A binder for this site on RecX, a regulatory protein from Cellvibrio, faces a mixed chemical problem. The largely helical surface exposes methionine, phenylalanine, leucine and alanine, interspersed with amides and charges of both signs. Covering nonpolar groups is generally favorable, but polar groups stripped of water need new partners. All structures and binding effects described here are computed rather than measured, and they may be mistaken.

The target sequence is: MEAESPKPSDIRFAAMNFLAMREHSAKELKEKLGRKYSAWPCLLDSVIQALIEQNLQSDERFATAFIAMRQRQGKGSQLIRLELRERGISAELIAACLDESDAEWQSLACDARRKRFGNQVPHDQRERARQMRFLQTRGFASRHIQQVFNAVDTDYC

The starting design, a 64-residue minibinder that meets the target with its second and third helices, is: FSKELFESEEEELENMRKYAPIAYRVAMTLKALVGEDSPEFQRAYKKQRKRFLKKIRKIRKKGL

Co-folded model of the target and the binder:
Amino acid sequence: MEAESPKPSDIRFAAMNFLAMREHSAKELKEKLGRKYSAWPCLLDSVIQALIEQNLQSDERFATAFIAMRQRQGKGSQLIRLELRERGISAELIAACLDESDAEWQSLACDARRKRFGNQVPHDQRERARQMRFLQTRGFASRHIQQVFNAVDTDYC
Amino acid sequence: FSKELFESEEEELENMRKYAPIAYRVAMTLKALVGEDSPEFQRAYKKQRKRFLKKIRKIRKKGL
Repeated sequence: MEAESPKPSDIRFAAMNFLAMREHSAKELKEKLGRKYSAWPCLLDSVIQALIEQNLQSDERFATAFIAMRQRQGKGSQLIRLELRERGISAELIAACLDESDAEWQSLACDARRKRFGNQVPHDQRERARQMRFLQTRGFASRHIQQVFNAVDTDYC
Repeated sequence: FSKELFESEEEELENMRKYAPIAYRVAMTLKALVGEDSPEFQRAYKKQRKRFLKKIRKIRKKGL
């Protein structure tokens, strides 16, 4: 081998520096560490597995923090689910962490609509469709969007 | 601890928990695993403490 193998402690120290700044999914942590250590995949996997077992890395904590952040940014549950999948979070863990109850997501969709378009009801069907498309782009589920506009039509949004 | 910023080690740690909560949790988890006197803990804690103190000085500068 033309280069010496890195010490496990060097990889662990680099990983701990990433984890101290924010939560990371195991996939993201492996990708970041792989920029320097991809030539030693067994060692890299071993270090990451130890961090998981020691609860220094947690996909659950990452997913929880990520969901909260995206909710604050006004993003809907369908987009957040896709983003968690891209970050390597299992479907089972996504289901456990992402509560898609109608009340919460209707309220978030209503807040996003009000922030973008104001308190007034849409003045015609063309504007209503425009506002619905905005919420679809934000990633809200069709049923939550419909519930928002049912509430707007009754003046309860 | 930083006597220029805090009156005790306990106060410094509480501010670290408040203003750098993830770094604090990682440090305390590592401390429990390897011990306070471990070179691994001391190296990691020193680095995160330095970053935290820089952040606190910036906050206090803006509070003027």

Judged against the starting design, R25H confers greatly diminished predicted binding. Binder Arg25, on helix 2, forms a salt bridge with target Glu23 while lying near the like charge of target Arg61. Histidine is shorter, more rigid and mostly neutral, and may fit this charged patch poorly. The mutant cannot be placed reliably on the target, so the cause is uncertain, and the start remains the working design.

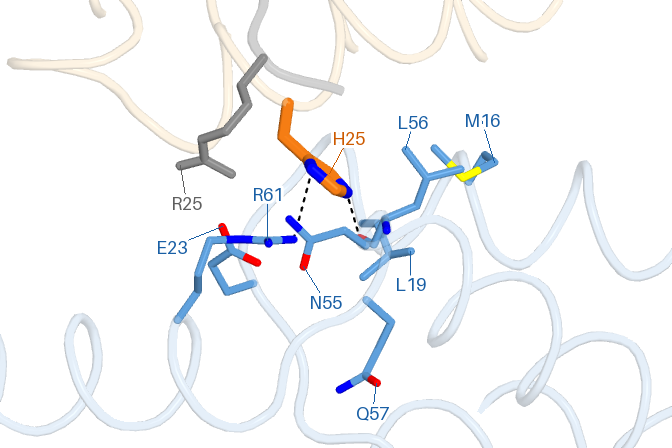
R25H is shown near target Glu23 and Arg61, with the old side chain gray, the new one orange and target residues blue. The close-ups each come from a single predicted structure, whose polar contacts are dashed; some don't hold up in repeat predictions, and the text doesn't count them.

Predicted binding after I22A and A23P together is sharply reduced. On helix 2, binder Ile22 rests against target Ala20 and Arg22, while binder Ala23 touches target Ala20 and shares a backbone hydrogen bond with it. No dependable complex emerges for the mutant. Proline lacks an amide hydrogen and constrains the backbone, so it could disrupt that bond, but its effect cannot be separated from the shortening of Ile22.

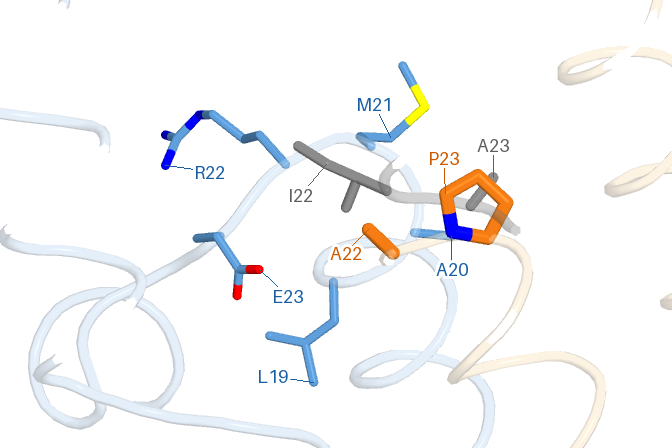
I22A and A23P are shown beside target Ala20, Met21 and Arg22.

After A20M, the modelled affinity for the target is higher. This Ala20 is the binder's own, in a loop, and neither it nor the methionine keeps a steady contact with the target. Elsewhere, binder Val26 shifts from target Ala20 to Met16, and binder Arg51 gains a hydrogen bond to the backbone of target Ala20. The benefit therefore appears indirect, perhaps through a change in how the helices sit. A20M joins the working design.

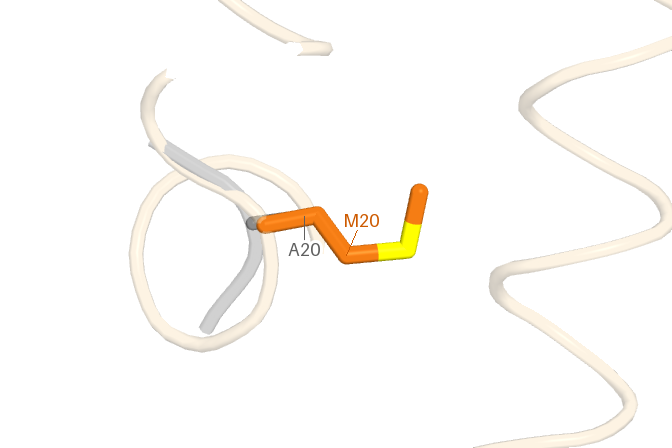
The binder's A20M replacement is shown, with no target residue near enough to draw.

When L33E and Q48R are introduced into the working design, binding is predicted to weaken severely. Binder Leu33, on helix 2, lies against target Gln54 and Leu56, and binder Gln48, on helix 3, against target Ala20. The mutant has no trustworthy bound arrangement. Both replacements put charge where a neutral side chain meets nonpolar surface, so either could carry a cost for shedding water.

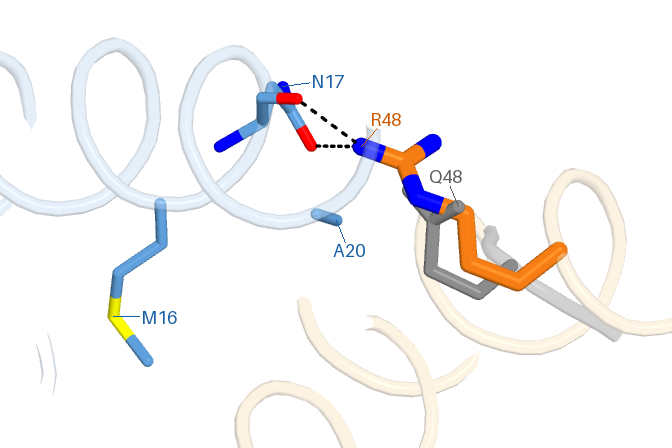
Q48R is shown with target Met16, Asn17 and Ala20.

The binder is changed by E40K and A44G, and what follows is a large impairment in computed binding. On helix 3, binder Glu40 lies along target Arg12 and forms a salt bridge with it, while binder Ala44 grazes target Phe13. Lysine would turn attraction into repulsion, and glycine tends to destabilize helices. Both explanations are plausible, but the mutant's placement is unresolved and neither replacement is tested alone.

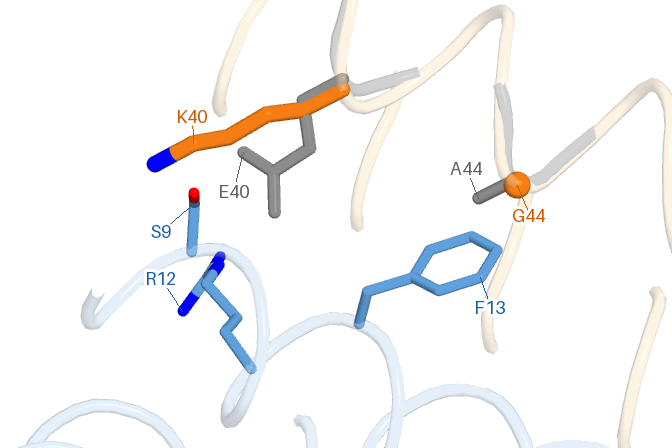
E40K and A44G are overlaid on the earlier design's pose, near target Ser9, Arg12 and Phe13.

Compared with the working design, R25L confers much poorer predicted binding. Binder Arg25 here pairs with target Glu23 and also lies against target Arg61. Leucine offers no polar group to either, which suggests that a purely hydrocarbon side chain suits this patch badly. There is no reliable structure of the mutant complex to confirm it.

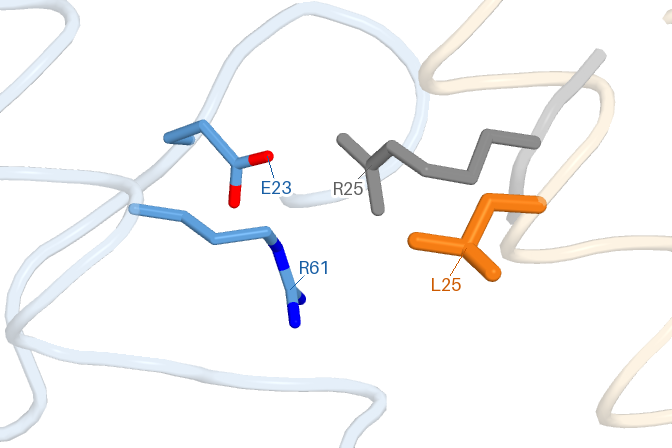
R25L is shown with target Glu23 and Arg61.

Binding after I22L and L33A is expected to be reduced. Binder Ile22 now touches only target Arg22, whereas Leu22 also reaches Ala20 and Glu23. Binder Ala33 keeps target Gln54 but loses Leu56. Contacts along helix 3 rearrange, and binder Ala23 loses both its packing and its backbone hydrogen bond with target Ala20. These losses may outweigh the extra contacts at position 22, though neither replacement can be singled out.

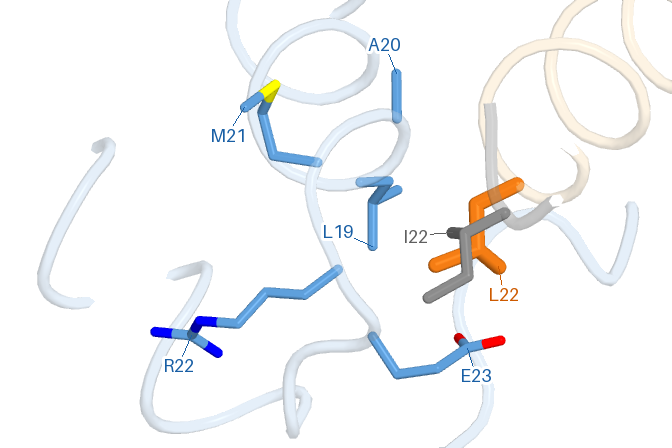
I22L is shown beside target Ala20, Arg22 and Glu23.

After Q48K, the predicted affinity is far lower. Binder Lys48 still lies against target Ala20, as the glutamine does. However, binder Ala23 no longer packs against that alanine, binder Arg51 loses its hydrogen bond to it, and binder Val26 leaves target Met16. This single replacement suggests that positive charge at position 48 unsettles the wider interface, a reading consistent with the earlier mutant carrying Q48R.

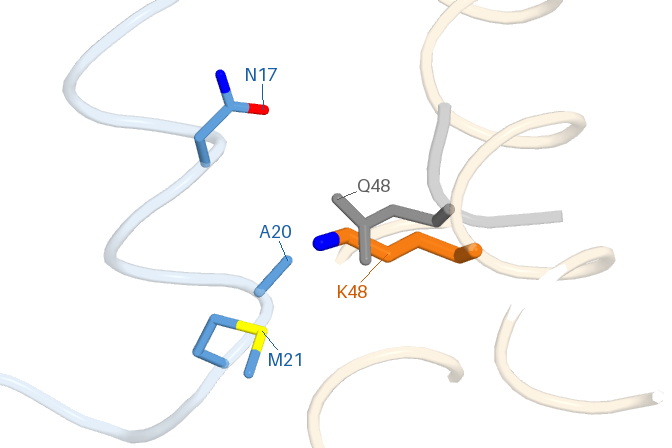
Q48K is shown with target Asn17, Ala20 and Met21.

When K47T is introduced, modelled binding is left essentially unchanged. Binder Lys47, on helix 3, rests on target Asn17, while the shorter threonine only brushes Asn17 and Phe13. The hydrogen bond from binder Arg51 to target Ala20 also disappears, so neither interaction seems critical. The working design keeps Lys47.

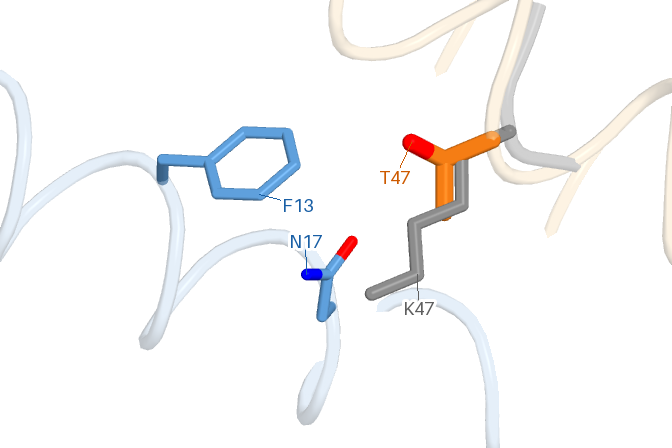
K47T is shown near target Phe13 and Asn17.

The binder receives I22G and A44F, and the predicted result is enhanced binding. Binder Gly22 gives up the isoleucine's contact with target Arg22 and just skims Leu19 and Ala20. At binder position 44, an alanine that hardly reaches target Phe13 becomes a phenylalanine seated on target Met16 and Ala20. Nearby, binder Glu40 gains target Met16, binder Lys47 gains target Phe13, and binder Gln48 forms a hydrogen bond with target Asn17, while some other contacts with target Ala20 lapse.

An aromatic ring covering exposed methionine and alanine is an attractive explanation, since it buries nonpolar surface that a methyl group cannot reach. Glycine may also contribute by making room, so the credit belongs to the pair. Both join A20M in the working design.

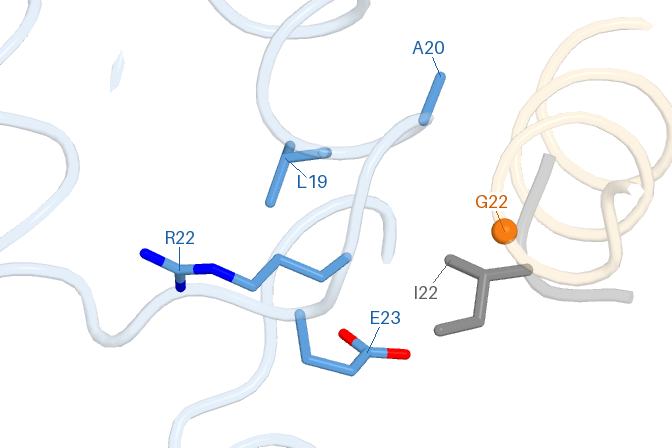
I22G is shown with target Leu19, Ala20, Arg22 and Glu23.

Judged against this updated design, R25K confers no appreciable change in predicted binding. Binder Lys25 preserves the salt bridge to target Glu23 and stays near target Arg61, though it no longer packs against it. Arginine's broad guanidinium group thus appears dispensable here. With no gain, Arg25 stays.

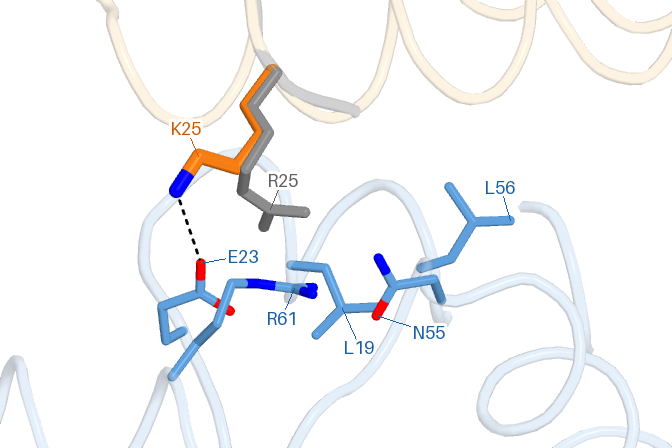
R25K is shown near target Leu19, Glu23 and Arg61.

Computed binding after A23I is about the same. Binder Ile23 retains the backbone hydrogen bond with target Ala20, and binder Gln48 regains contact with that alanine. A bond between main-chain atoms can survive a change of side chain, which probably explains the tolerance. The replacement is not carried forward.

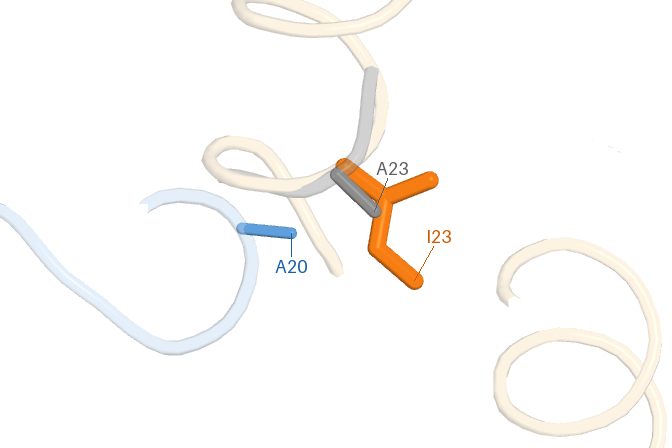
A23I is shown beside target Ala20.

After Q48V and R51L, the expected affinity is roughly unchanged. Binder Val48 cannot make the glutamine's hydrogen bond to target Asn17 and only grazes Asn17 and Ala20. Further along helix 3, binder Leu51 makes slight contact with target Met21, where the arginine packs more fully. Neither original contact seems essential, and the working design stays as it is.

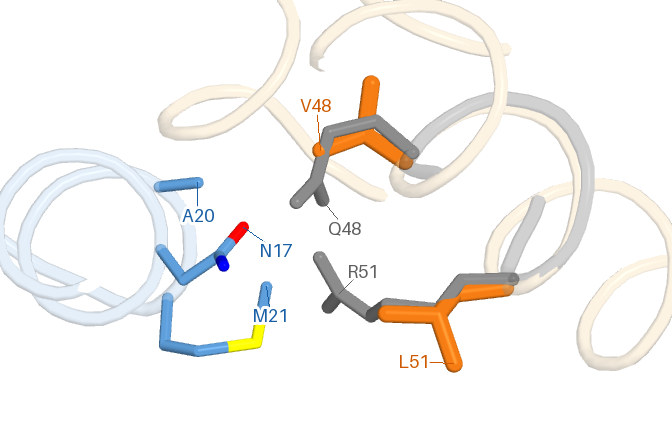
Q48V and R51L are shown with target Asn17, Ala20 and Met21.

When V26A and Q48N enter the working design, predicted binding is greatly weakened. Binder Val26, on helix 2, sits against target Met16 and Leu19, whereas alanine scarcely reaches Met16 and Leu56. Binder Asn48 loses the hydrogen bond to target Asn17. Binder Glu40 also leaves target Met16, and binder Arg43 loses its salt bridge to target Asp10. Since the previous mutant tolerates losing the Asn17 bond, reduced hydrophobic packing at position 26 is the likelier cause, although V26A is not tested alone.

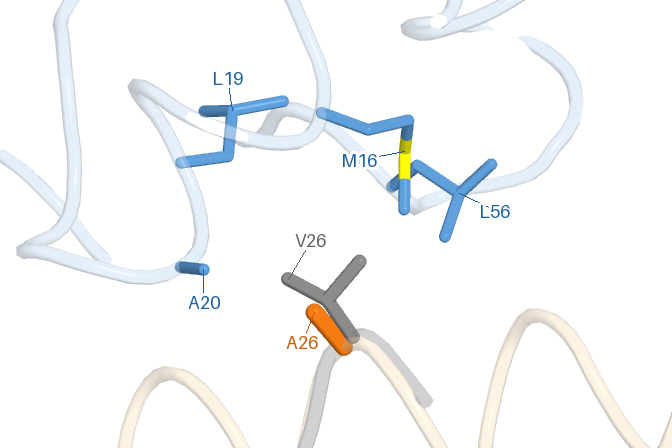
V26A is shown among target Met16, Leu19, Ala20 and Leu56.

The binder is altered by R43K and Q48I, with no net effect on modelled binding. On helix 3, binder Lys43 keeps the arginine's contact with target Phe13 but drops the salt bridge to Asp10. Binder Ile48 loses the bond to target Asn17 and finds no lasting partner. Among other adjustments, binder Phe44 moves from target Ala20 to Asn17 as binder Val26 picks up that alanine, which may offset the losses. Neither replacement is kept.

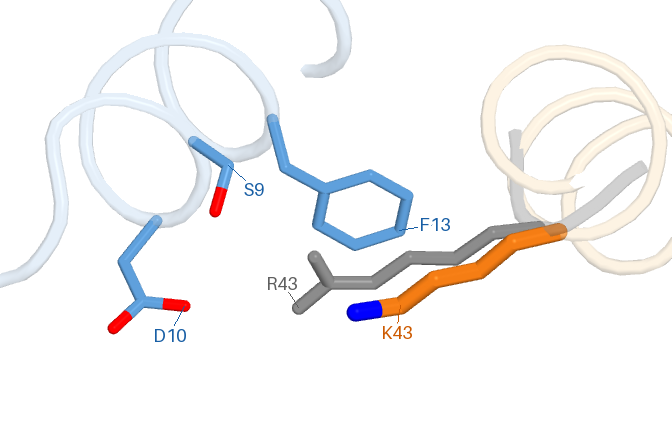
R43K is shown near target Ser9, Asp10 and Phe13.

Relative to the working design, R25N confers essentially no change in predicted binding. Binder Asn25 makes no persistent target contact, so the salt bridge to target Glu23 is evidently not required in this design. The contacts do not explain why histidine and leucine fare so much worse. A small polar amide may be easier to leave in water, or the interface with Gly22 and Phe44 may be more forgiving than the earlier ones. Arg25 is retained.

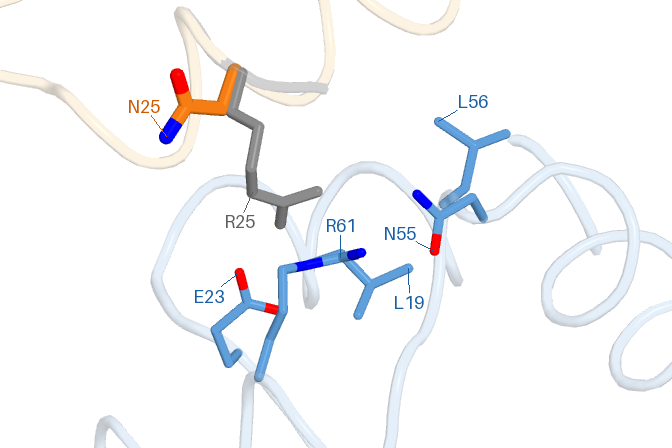
R25N is shown with target Glu23, Asn55 and Arg61.

After A23V, the computed affinity is much the same. Binder Val23 keeps the backbone hydrogen bond with target Ala20, as alanine and isoleucine do. Binder Arg25 adds a hydrogen bond to the backbone of target Leu19, and binder Val26 and Gln48 both gain contact with target Ala20. Added contacts need not mean added affinity, and Ala23 stays.

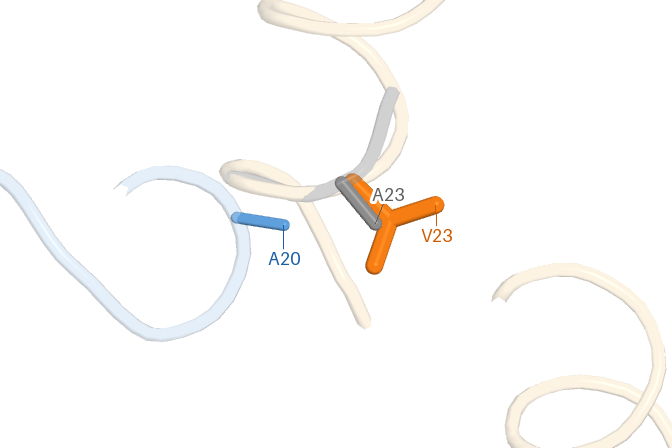
A23V is shown beside target Ala20.

When R43I is introduced, binding is predicted to remain essentially as it is. Binder Ile43 still lies against target Phe13 but cannot form the salt bridge to Asp10, and binder Phe44 loses contact with target Ala20. Arginine, lysine and isoleucine all offer hydrocarbon to the phenylalanine ring, which may be why they are interchangeable here. The replacement is not adopted.

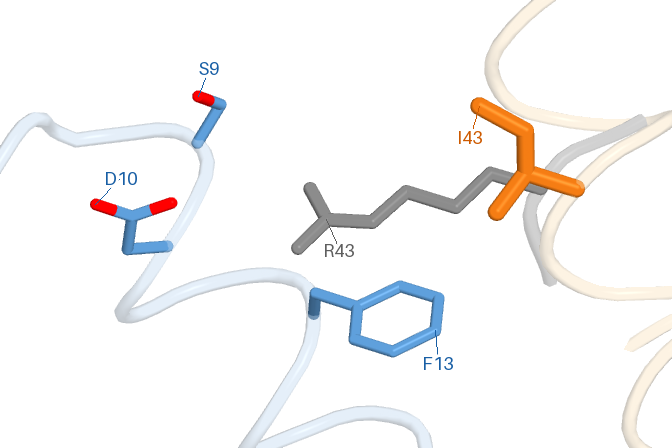
R43I is shown with target Ser9, Asp10 and Phe13.

The best design overall carries A20M, I22G and A44F. It is predicted to bind far better than the start, and its interface is modelled with confidence.

Its sequence is: FSKELFESEEEELENMRKYMPGAYRVAMTLKALVGEDSPEFQRFYKKQRKRFLKKIRKIRKKGL

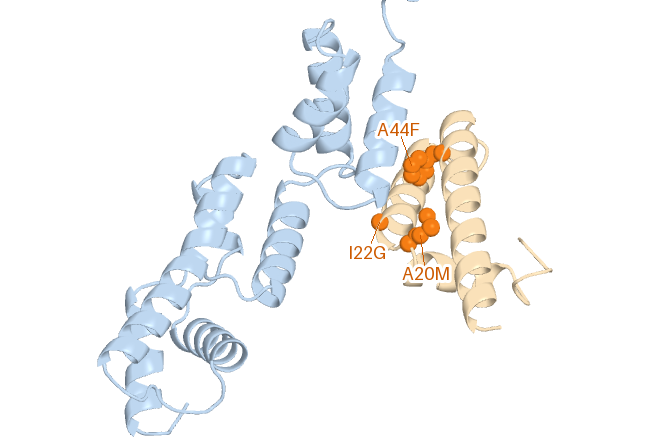
The whole final complex is shown with the target pale blue, the binder pale orange and the side chains that differ from the start as orange spheres.

The predictions favor a binder that covers the target's nonpolar patch from both helices. On helix 2, Val26 and Leu30 meet target Met16, Val26 also meets Leu19, and Thr29 and Leu33 cover target Leu56. On helix 3, Phe44 covers target Met16 and Ala20, and is favored in combination with glycine at binder position 22. Methionine at binder position 20 appears to help from outside the interface.

Around this core, the predictions favor keeping binder Glu40 opposite target Arg12 and preserving the backbone hydrogen bond from binder position 23, where alanine, valine and isoleucine all serve. Binder position 25 accepts the polar side chains of arginine, lysine and asparagine, and position 43 accepts charged or nonpolar ones that reach target Phe13. Binder positions 47 and 51 appear permissive, and position 48 takes glutamine, valine or isoleucine.

The clearest things to avoid in the binder are positive charge at position 48 and, at least in the earlier designs, histidine or leucine at 25. Paired replacements give less certain warnings against proline at 23, lysine at 40, glycine at 44, glutamate at 33, and shrinking the hydrophobic side chains at 26 or 33.